User: The target is a bacterial carrier domain-containing protein, or possibly one domain of it: MTDEDIRSVLRDELGRIAPEIDFDRLDPSVDLREQADLDSMDVLNLLTALHQRLGVDIPESKAAALATVDAVVAYISSRRSGL

The starting binder is a nanobody, numbered sequentially along its chain: QVQLQESGGGLVQAGGSLRLSCAASGSIHIIFISGWYRQAPGKEREFVAGIDLVGDTNYADSVKGRFTISRDNAKNTVYLQMNSLKPEDTAVYYCAVRARLRGSRPGGSGSFNLYWGQGTQVTVSS

Here is the predicted structure of the unmutated complex.
């Protein structure tokens, strides 16, 4: 699974949670809650959906660190391939 | 541009210790994961150890309990302490980071990728 495959899944799941968001206009280095109208429950739902689709365990302790598109892609990639 | 500079490799007798360092420099915005791979002659490159943004570590089974990864975020440097070395640990050790670089223009996005060092030889004699 490539980084672009991970982004595609993230686009799909974010689109289900917040269909008004244009994923391609998001800055991948900026906190999602700072650039989109998302609350803590939305972020939790997003991470839960990623866990279910990709089989990657996302502990609650990591949720604060997974606040950007970059961070999510890096984490999922590391759990699937080591780095 | 990013550069990874490995150091600390060399020749050591079985049972000995070495400490590898990898300093990351260049136009780095953020490092998400740092780690080490190794490649022995005639073998595929294999994962050794990694450390993520929050400091959580993971290790290959063959090195658990003997190797410890750590980092100094202020220096963008990752370390691999290798204890109880065995001849089977003989390999070229590669530093790797998953990072976002700064863009070349103000406000521009930089590259997001897995970046590699040139490698450092570790030889463990019996």
């Amino acid at each position: 699974m490539t980084d672009e495959d991970i982004r595609s899944v993230l686009r799909d799941e974010l689109g289900r949670i917040a269909p008004e968001i244009d994923f391609d206009r998001l800055d991948p280095s900026v906190d999602l809650r700072e650039q989109a109208d998302l609350d803590s429950m939305d972020v939790l739902n997003l991470l839960t959906a990623l866990h279910q689709r990709l089989g990657v365990d996302i502990p609650e302790s990591k949720a604060a660190a997974l606040a950007t598109v970059d961070a999510v892609v890096a984490y999922i990639s590391s759990r699937r391939s080591g780095l | 541009q990013v550069q990874l500079q490995e150091s600390g490799g060399g020749l050591v007798q079985a049972g000995g210790s070495l400490r590898l360092s990898c300093a990351a420099s260049g136009s780095i915005h953020i490092i998400f994961i740092s780690g080490w791979y190794r490649q022995a002659p005639g073998k595929e490159r294999e994962f050794v150890a990694g450390i993520d943004l929050v400091g959580d570590t993971n290790y290959a089974d063959s090195v658990k309990g003997r190797f410890t990864i750590s980092r100094d975020n202020a220096k963008n440097t990752v370390y691999l302490q290798m204890n109880s070395l065995k001849p089977e640990d003989t390999a070229v050790y590669y530093c790797a980071v998953r990072a976002r670089l700064r863009g070349s223009r103000p406000g521009g996005s930089g590259s997001f990728n897995l970046y590699w060092g040139q490698g450092t030889q570790v030889t463990v004699s019996s």

Where do they meet?

Reply: Mainly along the target's helix bearing Asp70, Ala71, Val73, Ala74, Ser77 and Ser78, which the binder's CDR1 and CDR3 loops cover. CDR2 reaches the target's Lys62, and the framework meets its tail at Gly82 and Leu83. All structures and binding effects here are computed predictions, not measurements. Each mutant is compared with the parent, the best design up to that point.

User: The binder's Ile33, in CDR1, rests against the target's Ser78 and Leu83. Does I33Q show enhanced affinity?

Reply: No, predicted affinity is greatly diminished, and the mutant has no reliable placement. Glutamine's longer, polar side chain may fit this spot poorly.

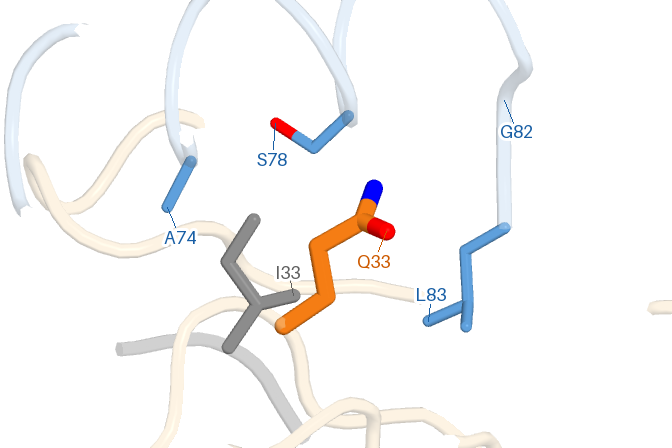
I33Q near the target's Ser78 and Leu83, with the old side chain gray, the new one orange and target residues blue. Throughout, dashed lines are the polar contacts of just the one model drawn; only those that persist from model to model count as bonds in the text.

User: Is I33H, which puts a ring by the same target residues, going to bind worse?

Reply: Yes, far worse in the prediction, with no dependable binding geometry. The rigid ring may need more room than there is.

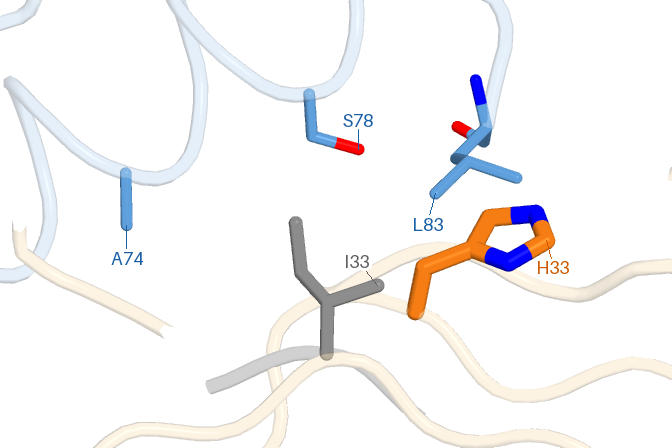
I33H with the target's Ala74, Ser78 and Leu83.

User: Phe112, in the binder's CDR3, lies on the target's Asp70, Val73 and Ala74. Is binding lost with F112R?

Reply: Yes, predicted binding declines steeply, and the complex becomes uncertain. Arginine could in principle pair with the target's Asp70, but probably cannot replace a flat ring over the nonpolar residues.

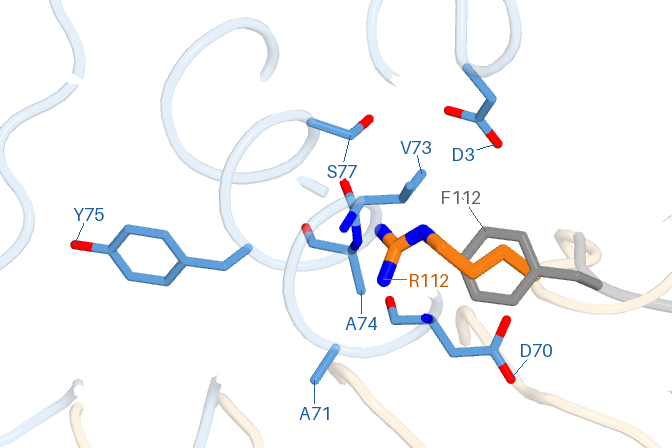
F112R laid onto the parent's pose, by the target's Asp70, Val73 and Ala74.

User: The binder's Ser34, in CDR1, only grazes the target's Leu83. Does S34P retain less affinity than the parent?

Reply: Yes, it is predicted to retain far less, with no clear docking position. So faint a contact hardly explains that. Proline restricts the backbone and lacks an amide hydrogen, so it may distort the loop's base.

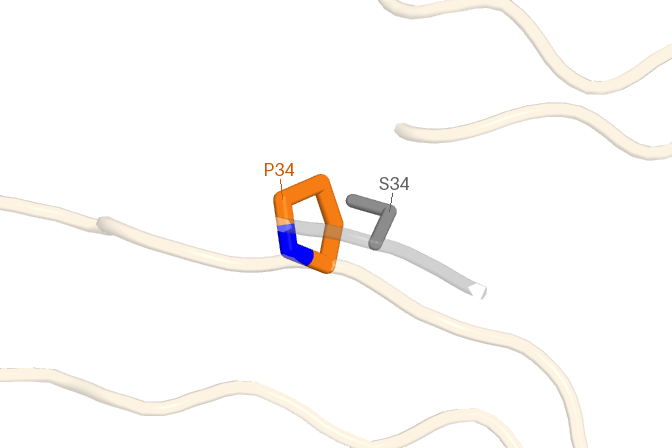
S34P, with no target residue near enough to be drawn.

User: What happens to binding with I33D, replacing the isoleucine against the target's Ser78 and Leu83?

Reply: It likely goes down sharply, and no convincing complex emerges. Shielding a carboxylate from water beside a leucine is probably costly.

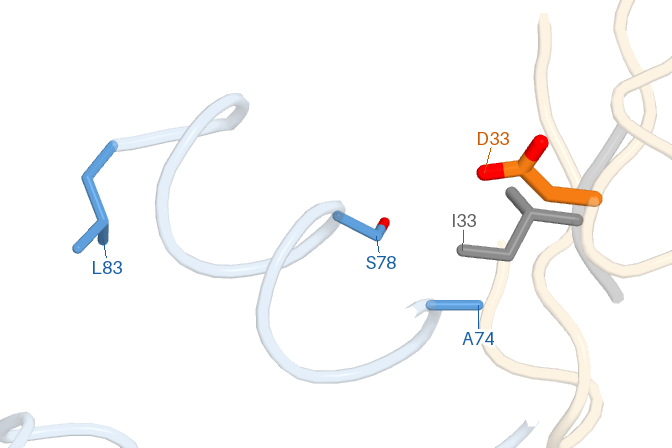
I33D beside the target's Ala74, Ser78 and Leu83.

User: Would F112S, removing the ring from the target's Asp70, Val73 and Ala74, compromise the binder's hold?

Reply: Yes, likely severely, and the binder's position is left unresolved. Serine is presumably too small and polar to cover that patch.

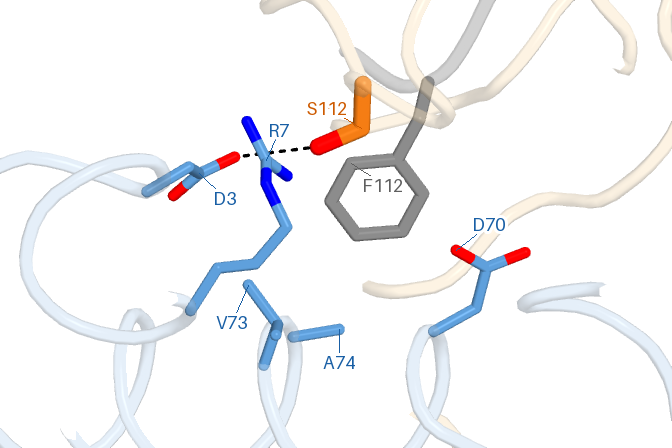
F112S with the target's Asp70, Val73 and Ala74.

User: I33L keeps a hydrocarbon side chain by the target's Ser78 and Leu83. Does it enhance affinity?

Reply: No, computed affinity is much diminished, with no trustworthy arrangement. Leucine is isoleucine's isomer but branches farther from the backbone, which suggests that shape matters here beyond hydrophobicity.

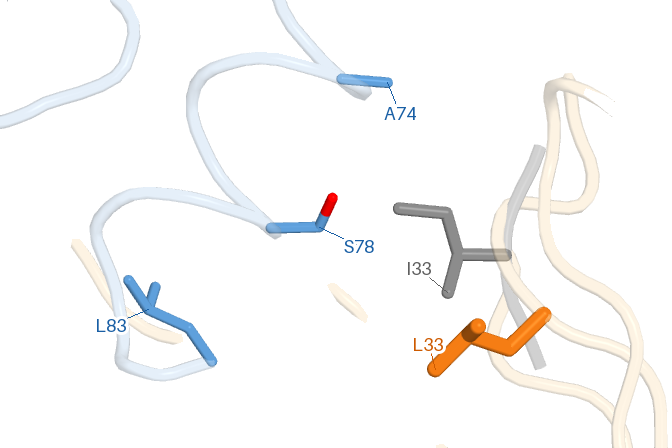
I33L next to the target's Ala74, Ser78 and Leu83.

User: Is F112K, with lysine replacing the ring on the target's Asp70, Val73 and Ala74, going to bind worse?

Reply: Yes, it is expected to bind much worse, and its docking is unclear. As with arginine, a positive charge apparently cannot make up for the lost packing.

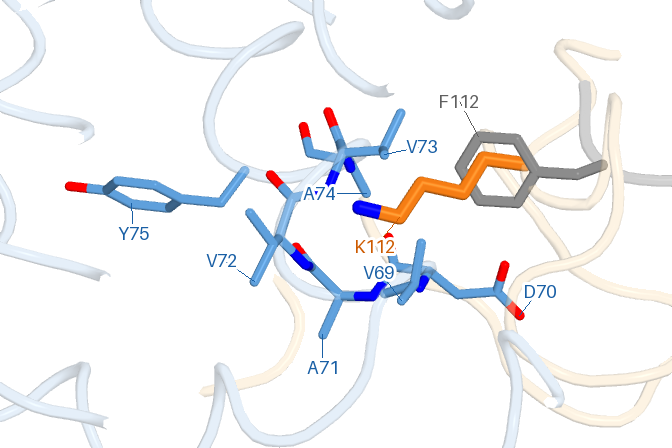
F112K laid onto the parent's pose, along the target's Asp70, Val73 and Ala74.

User: Val54, in the binder's CDR2, just brushes the target's Lys62 and Ala65. Is binding lost with V54K?

Reply: Yes, modelled binding declines heavily, with no credible placement. The new charge may repel the target's Lys62, which forms salt bridges with the binder's Asp52 and Asp56.

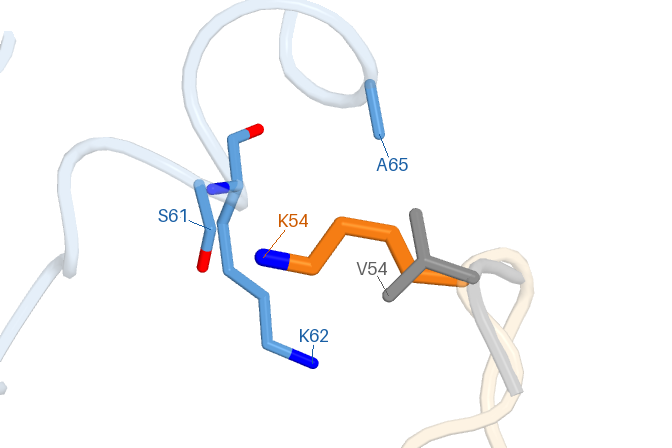
V54K laid onto the parent's pose, near the target's Lys62 and Ala65.

User: The binder's Leu53, also in CDR2, hardly reaches the target's Ala65. Does L53V retain less affinity?

Reply: No, it is predicted to hold more, and becomes the parent. Val53 packs against the target's Tyr75, while the binder's Arg98 gains packing on the target's Leu83, and its Arg100 on the target's Pro28. The shorter side chain may let the binder settle closer.

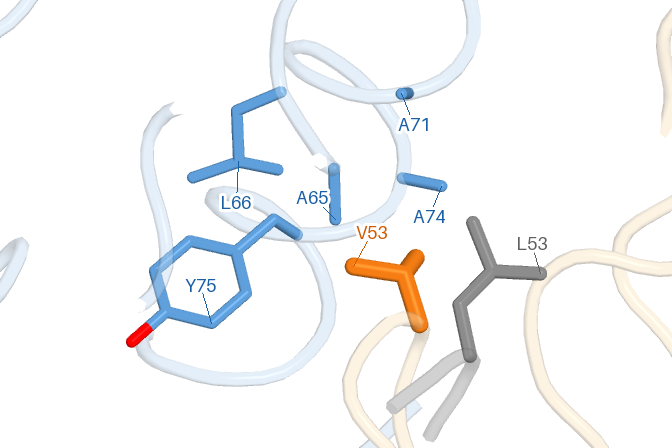
L53V with the target's Ala65, Ala74 and Tyr75.

User: In this parent, Ile33 contacts the target's Ala74, Ser78 and Leu83. What happens to binding with I33G?

Reply: It likely goes up a great deal, so I33G is carried forward with L53V. Gly33 scarcely meets the target's Leu83, and the binder's Arg98 loses its packing there. However, the binder's Tyr37 gains a hydrogen bond to the target's Ser81 backbone, and its Val54 packs on the target's Tyr75. Isoleucine may have been a spacer holding the surfaces apart, or glycine may let the loop relax.

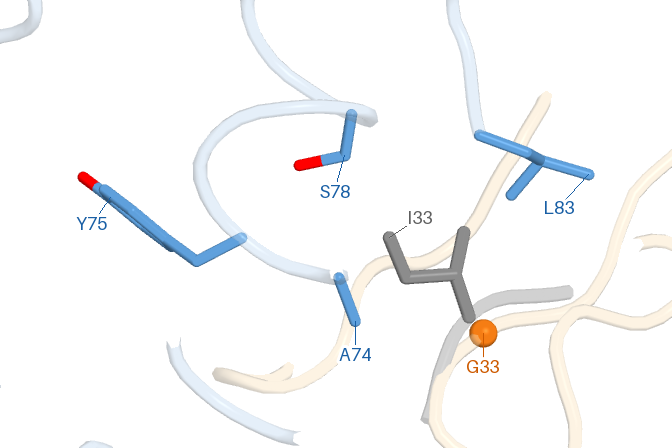
I33G with the target's Ala74, Tyr75, Ser78 and Leu83.

User: Would F112I, a nonpolar replacement for the ring on the target's Asp70, Val73 and Ala74, compromise the hold?

Reply: Yes, likely by a wide margin, with no well-defined complex. Hydrophobicity alone seems insufficient; the ring's broad, flat face probably matters.

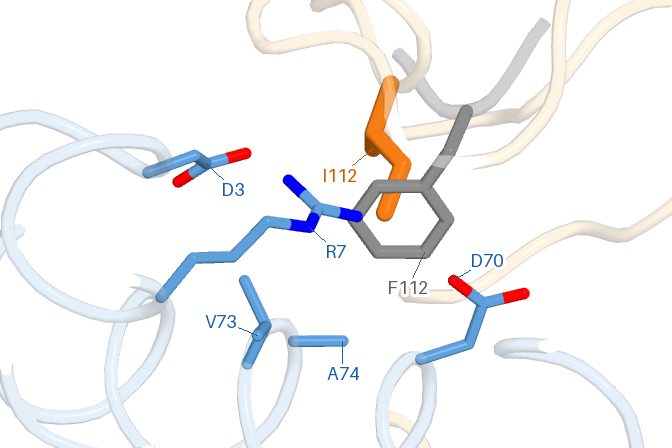
F112I by the target's Asp70, Val73 and Ala74.

User: The binder's Arg100, in CDR3, forms a salt bridge with the target's Asp70 and packs on its Pro28, but sits near its like-charged Arg7. Does R100H enhance affinity?

Reply: No, predicted affinity is greatly diminished. His100 keeps only a hydrogen bond to the target's Asp70. Shorter and mostly neutral, it gives up the salt bridge and packing, which apparently outweigh any relief from repulsion.

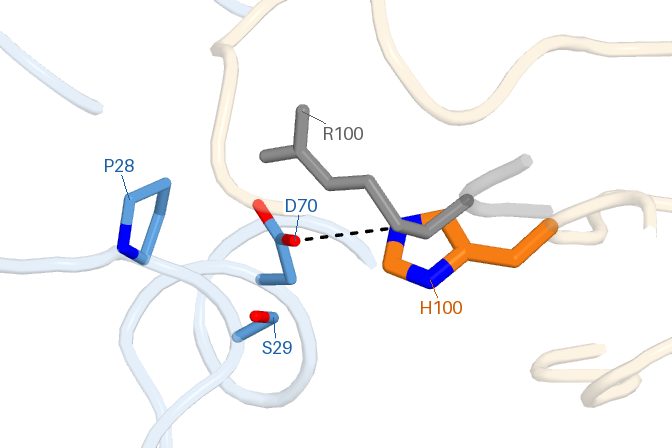
R100H with the target's Pro28, Ser29 and Asp70.

User: The parent's Gly33 is barely within reach of the target's Leu83. Is G33V going to bind worse?

Reply: Yes, worse in the prediction, so glycine stays. Val33 packs on the target's Ala74, Ser78 and Leu83, and the binder's Asp52 gains the target's Tyr75, but its Arg100 loses the target's Pro28. This fits the spacer idea: added local contact may disturb the overall fit.

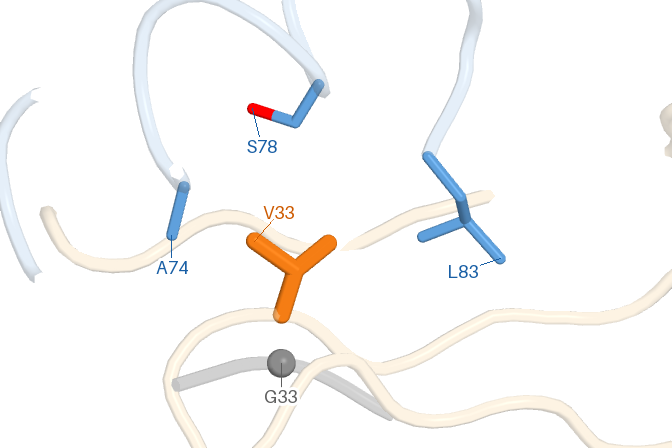
G33V beside the target's Ala74, Ser78 and Leu83.

User: Phe32, in the binder's CDR1, sits on the target's Asp70, Ala71 and Ala74. Is binding lost with F32Y?

Reply: No, the prediction is a gain, and F32Y joins the parent. Tyr32 keeps that packing and adds a hydrogen bond to the target's Asp70. A ring tipped with a hydroxyl seems well suited to alanines bordered by a carboxylate.

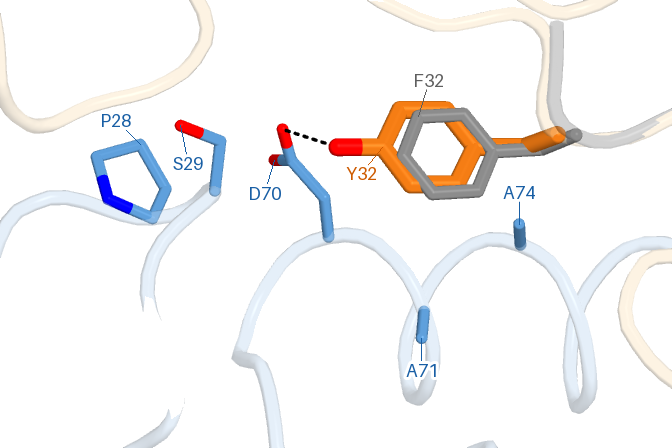
F32Y with the target's Asp70, Ala71 and Ala74.

User: The binder's Gly107, in CDR3, skims the target's Asp24, Leu26 and Pro28. Does G107Q retain less affinity?

Reply: No, predicted affinity is about the same, and the parent is unchanged. Gln107 leans on the target's Asp24, but this peripheral, probably water-exposed contact seems to add little.

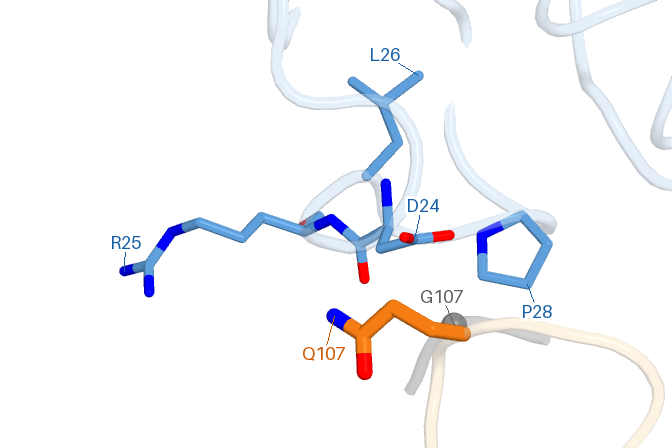
G107Q near the target's Asp24, Leu26 and Pro28.

User: The binder's Tyr32 hydrogen-bonds to the target's Asp70 and packs on its Asp70, Ala71 and Ala74. What happens to binding with Y32M?

Reply: It likely falls a long way, and the binder cannot be placed reliably. Phenylalanine docked without a hydroxyl, so the missing ring is probably the larger loss.

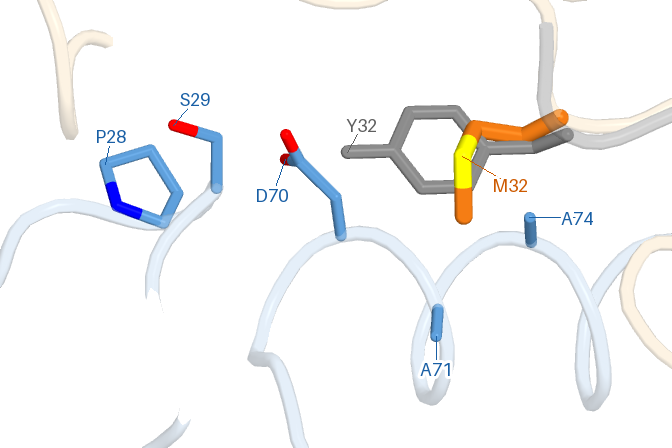
Y32M with the target's Asp70, Ala71 and Ala74.

User: Would S34F, enlarging the serine that grazes the target's Leu83, compromise the hold?

Reply: Unlikely; the hold probably stays about the same, and serine is kept. Phe34 also only grazes the target's Leu83, and the binder's Tyr37 loses its hydrogen bond to the target's Ser81. Tolerance of this bulk suggests that proline's problem lies in the backbone.

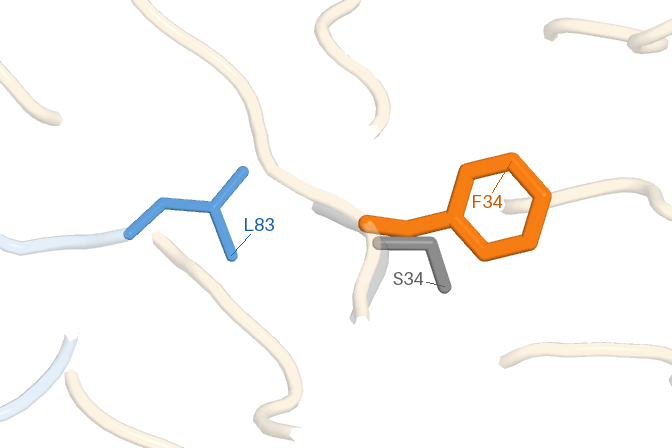
S34F next to the target's Leu83.

User: Phe112 still covers the target's Asp70, Val73 and Ala74. Does F112S enhance affinity in the present parent?

Reply: No, predicted affinity is again far lower, and this time the binder shifts. Its Ser112 backbone and Tyr32 hydrogen-bond to the target's Asp3, with Tyr32 leaving the target's Asp70 and Ala71. The binder's His29 and Ile30 meet that Asp70 instead. The phenylalanine ring probably helps fix the whole binder's position.

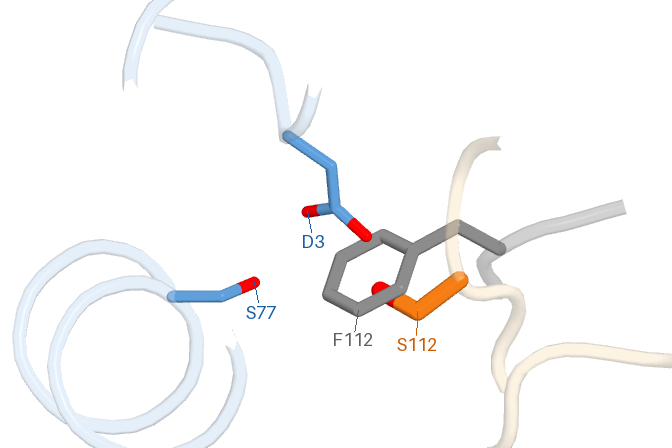
F112S with the parent laid onto the new pose, near the target's Asp3 and Ser77.

User: Which design is best overall, and what does this target want?

Reply: The best is F32Y/I33G/L53V, predicted to bind far better than the start, with a confidently modelled interface: QVQLQESGGGLVQAGGSLRLSCAASGSIHIIYGSGWYRQAPGKEREFVAGIDVVGDTNYADSVKGRFTISRDNAKNTVYLQMNSLKPEDTAVYYCAVRARLRGSRPGGSGSFNLYWGQGTQVTVSS

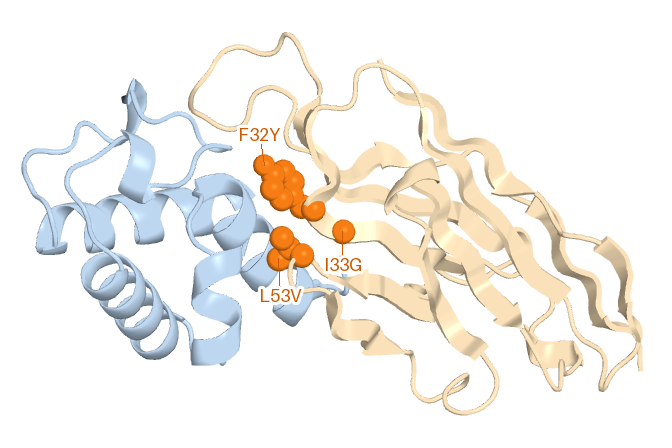
The final complex, with the target pale blue, the binder pale orange and side chains that differ from the start as orange spheres.

The predictions favor aromatic rings at binder positions 32 and 112, over the target's helix from Asp70 to Ala74. Tyrosine at 32 adds a hydrogen bond to the target's Asp70, and phenylalanine at 112 beats every replacement tried. They also favor arginine at 100, paired with that same aspartate.

Nearby, smaller residues are preferred: glycine at binder position 33 and valine at 53, with Val53 and Val54 both resting on the target's Tyr75.

Other contacts go untested by substitution. The binder's Asp56 pairs with the target's Lys62, and its Arg98 with the target's Asp3, while its Tyr37, Phe47 and Leu114 hold the target's tail from Ser81 to Leu83.

The predictions argue against losing either ring, and against a side chain at binder position 33, proline at 34, lysine at 54 or histidine at 100. Added bulk at 34 or 107 brings no expected benefit.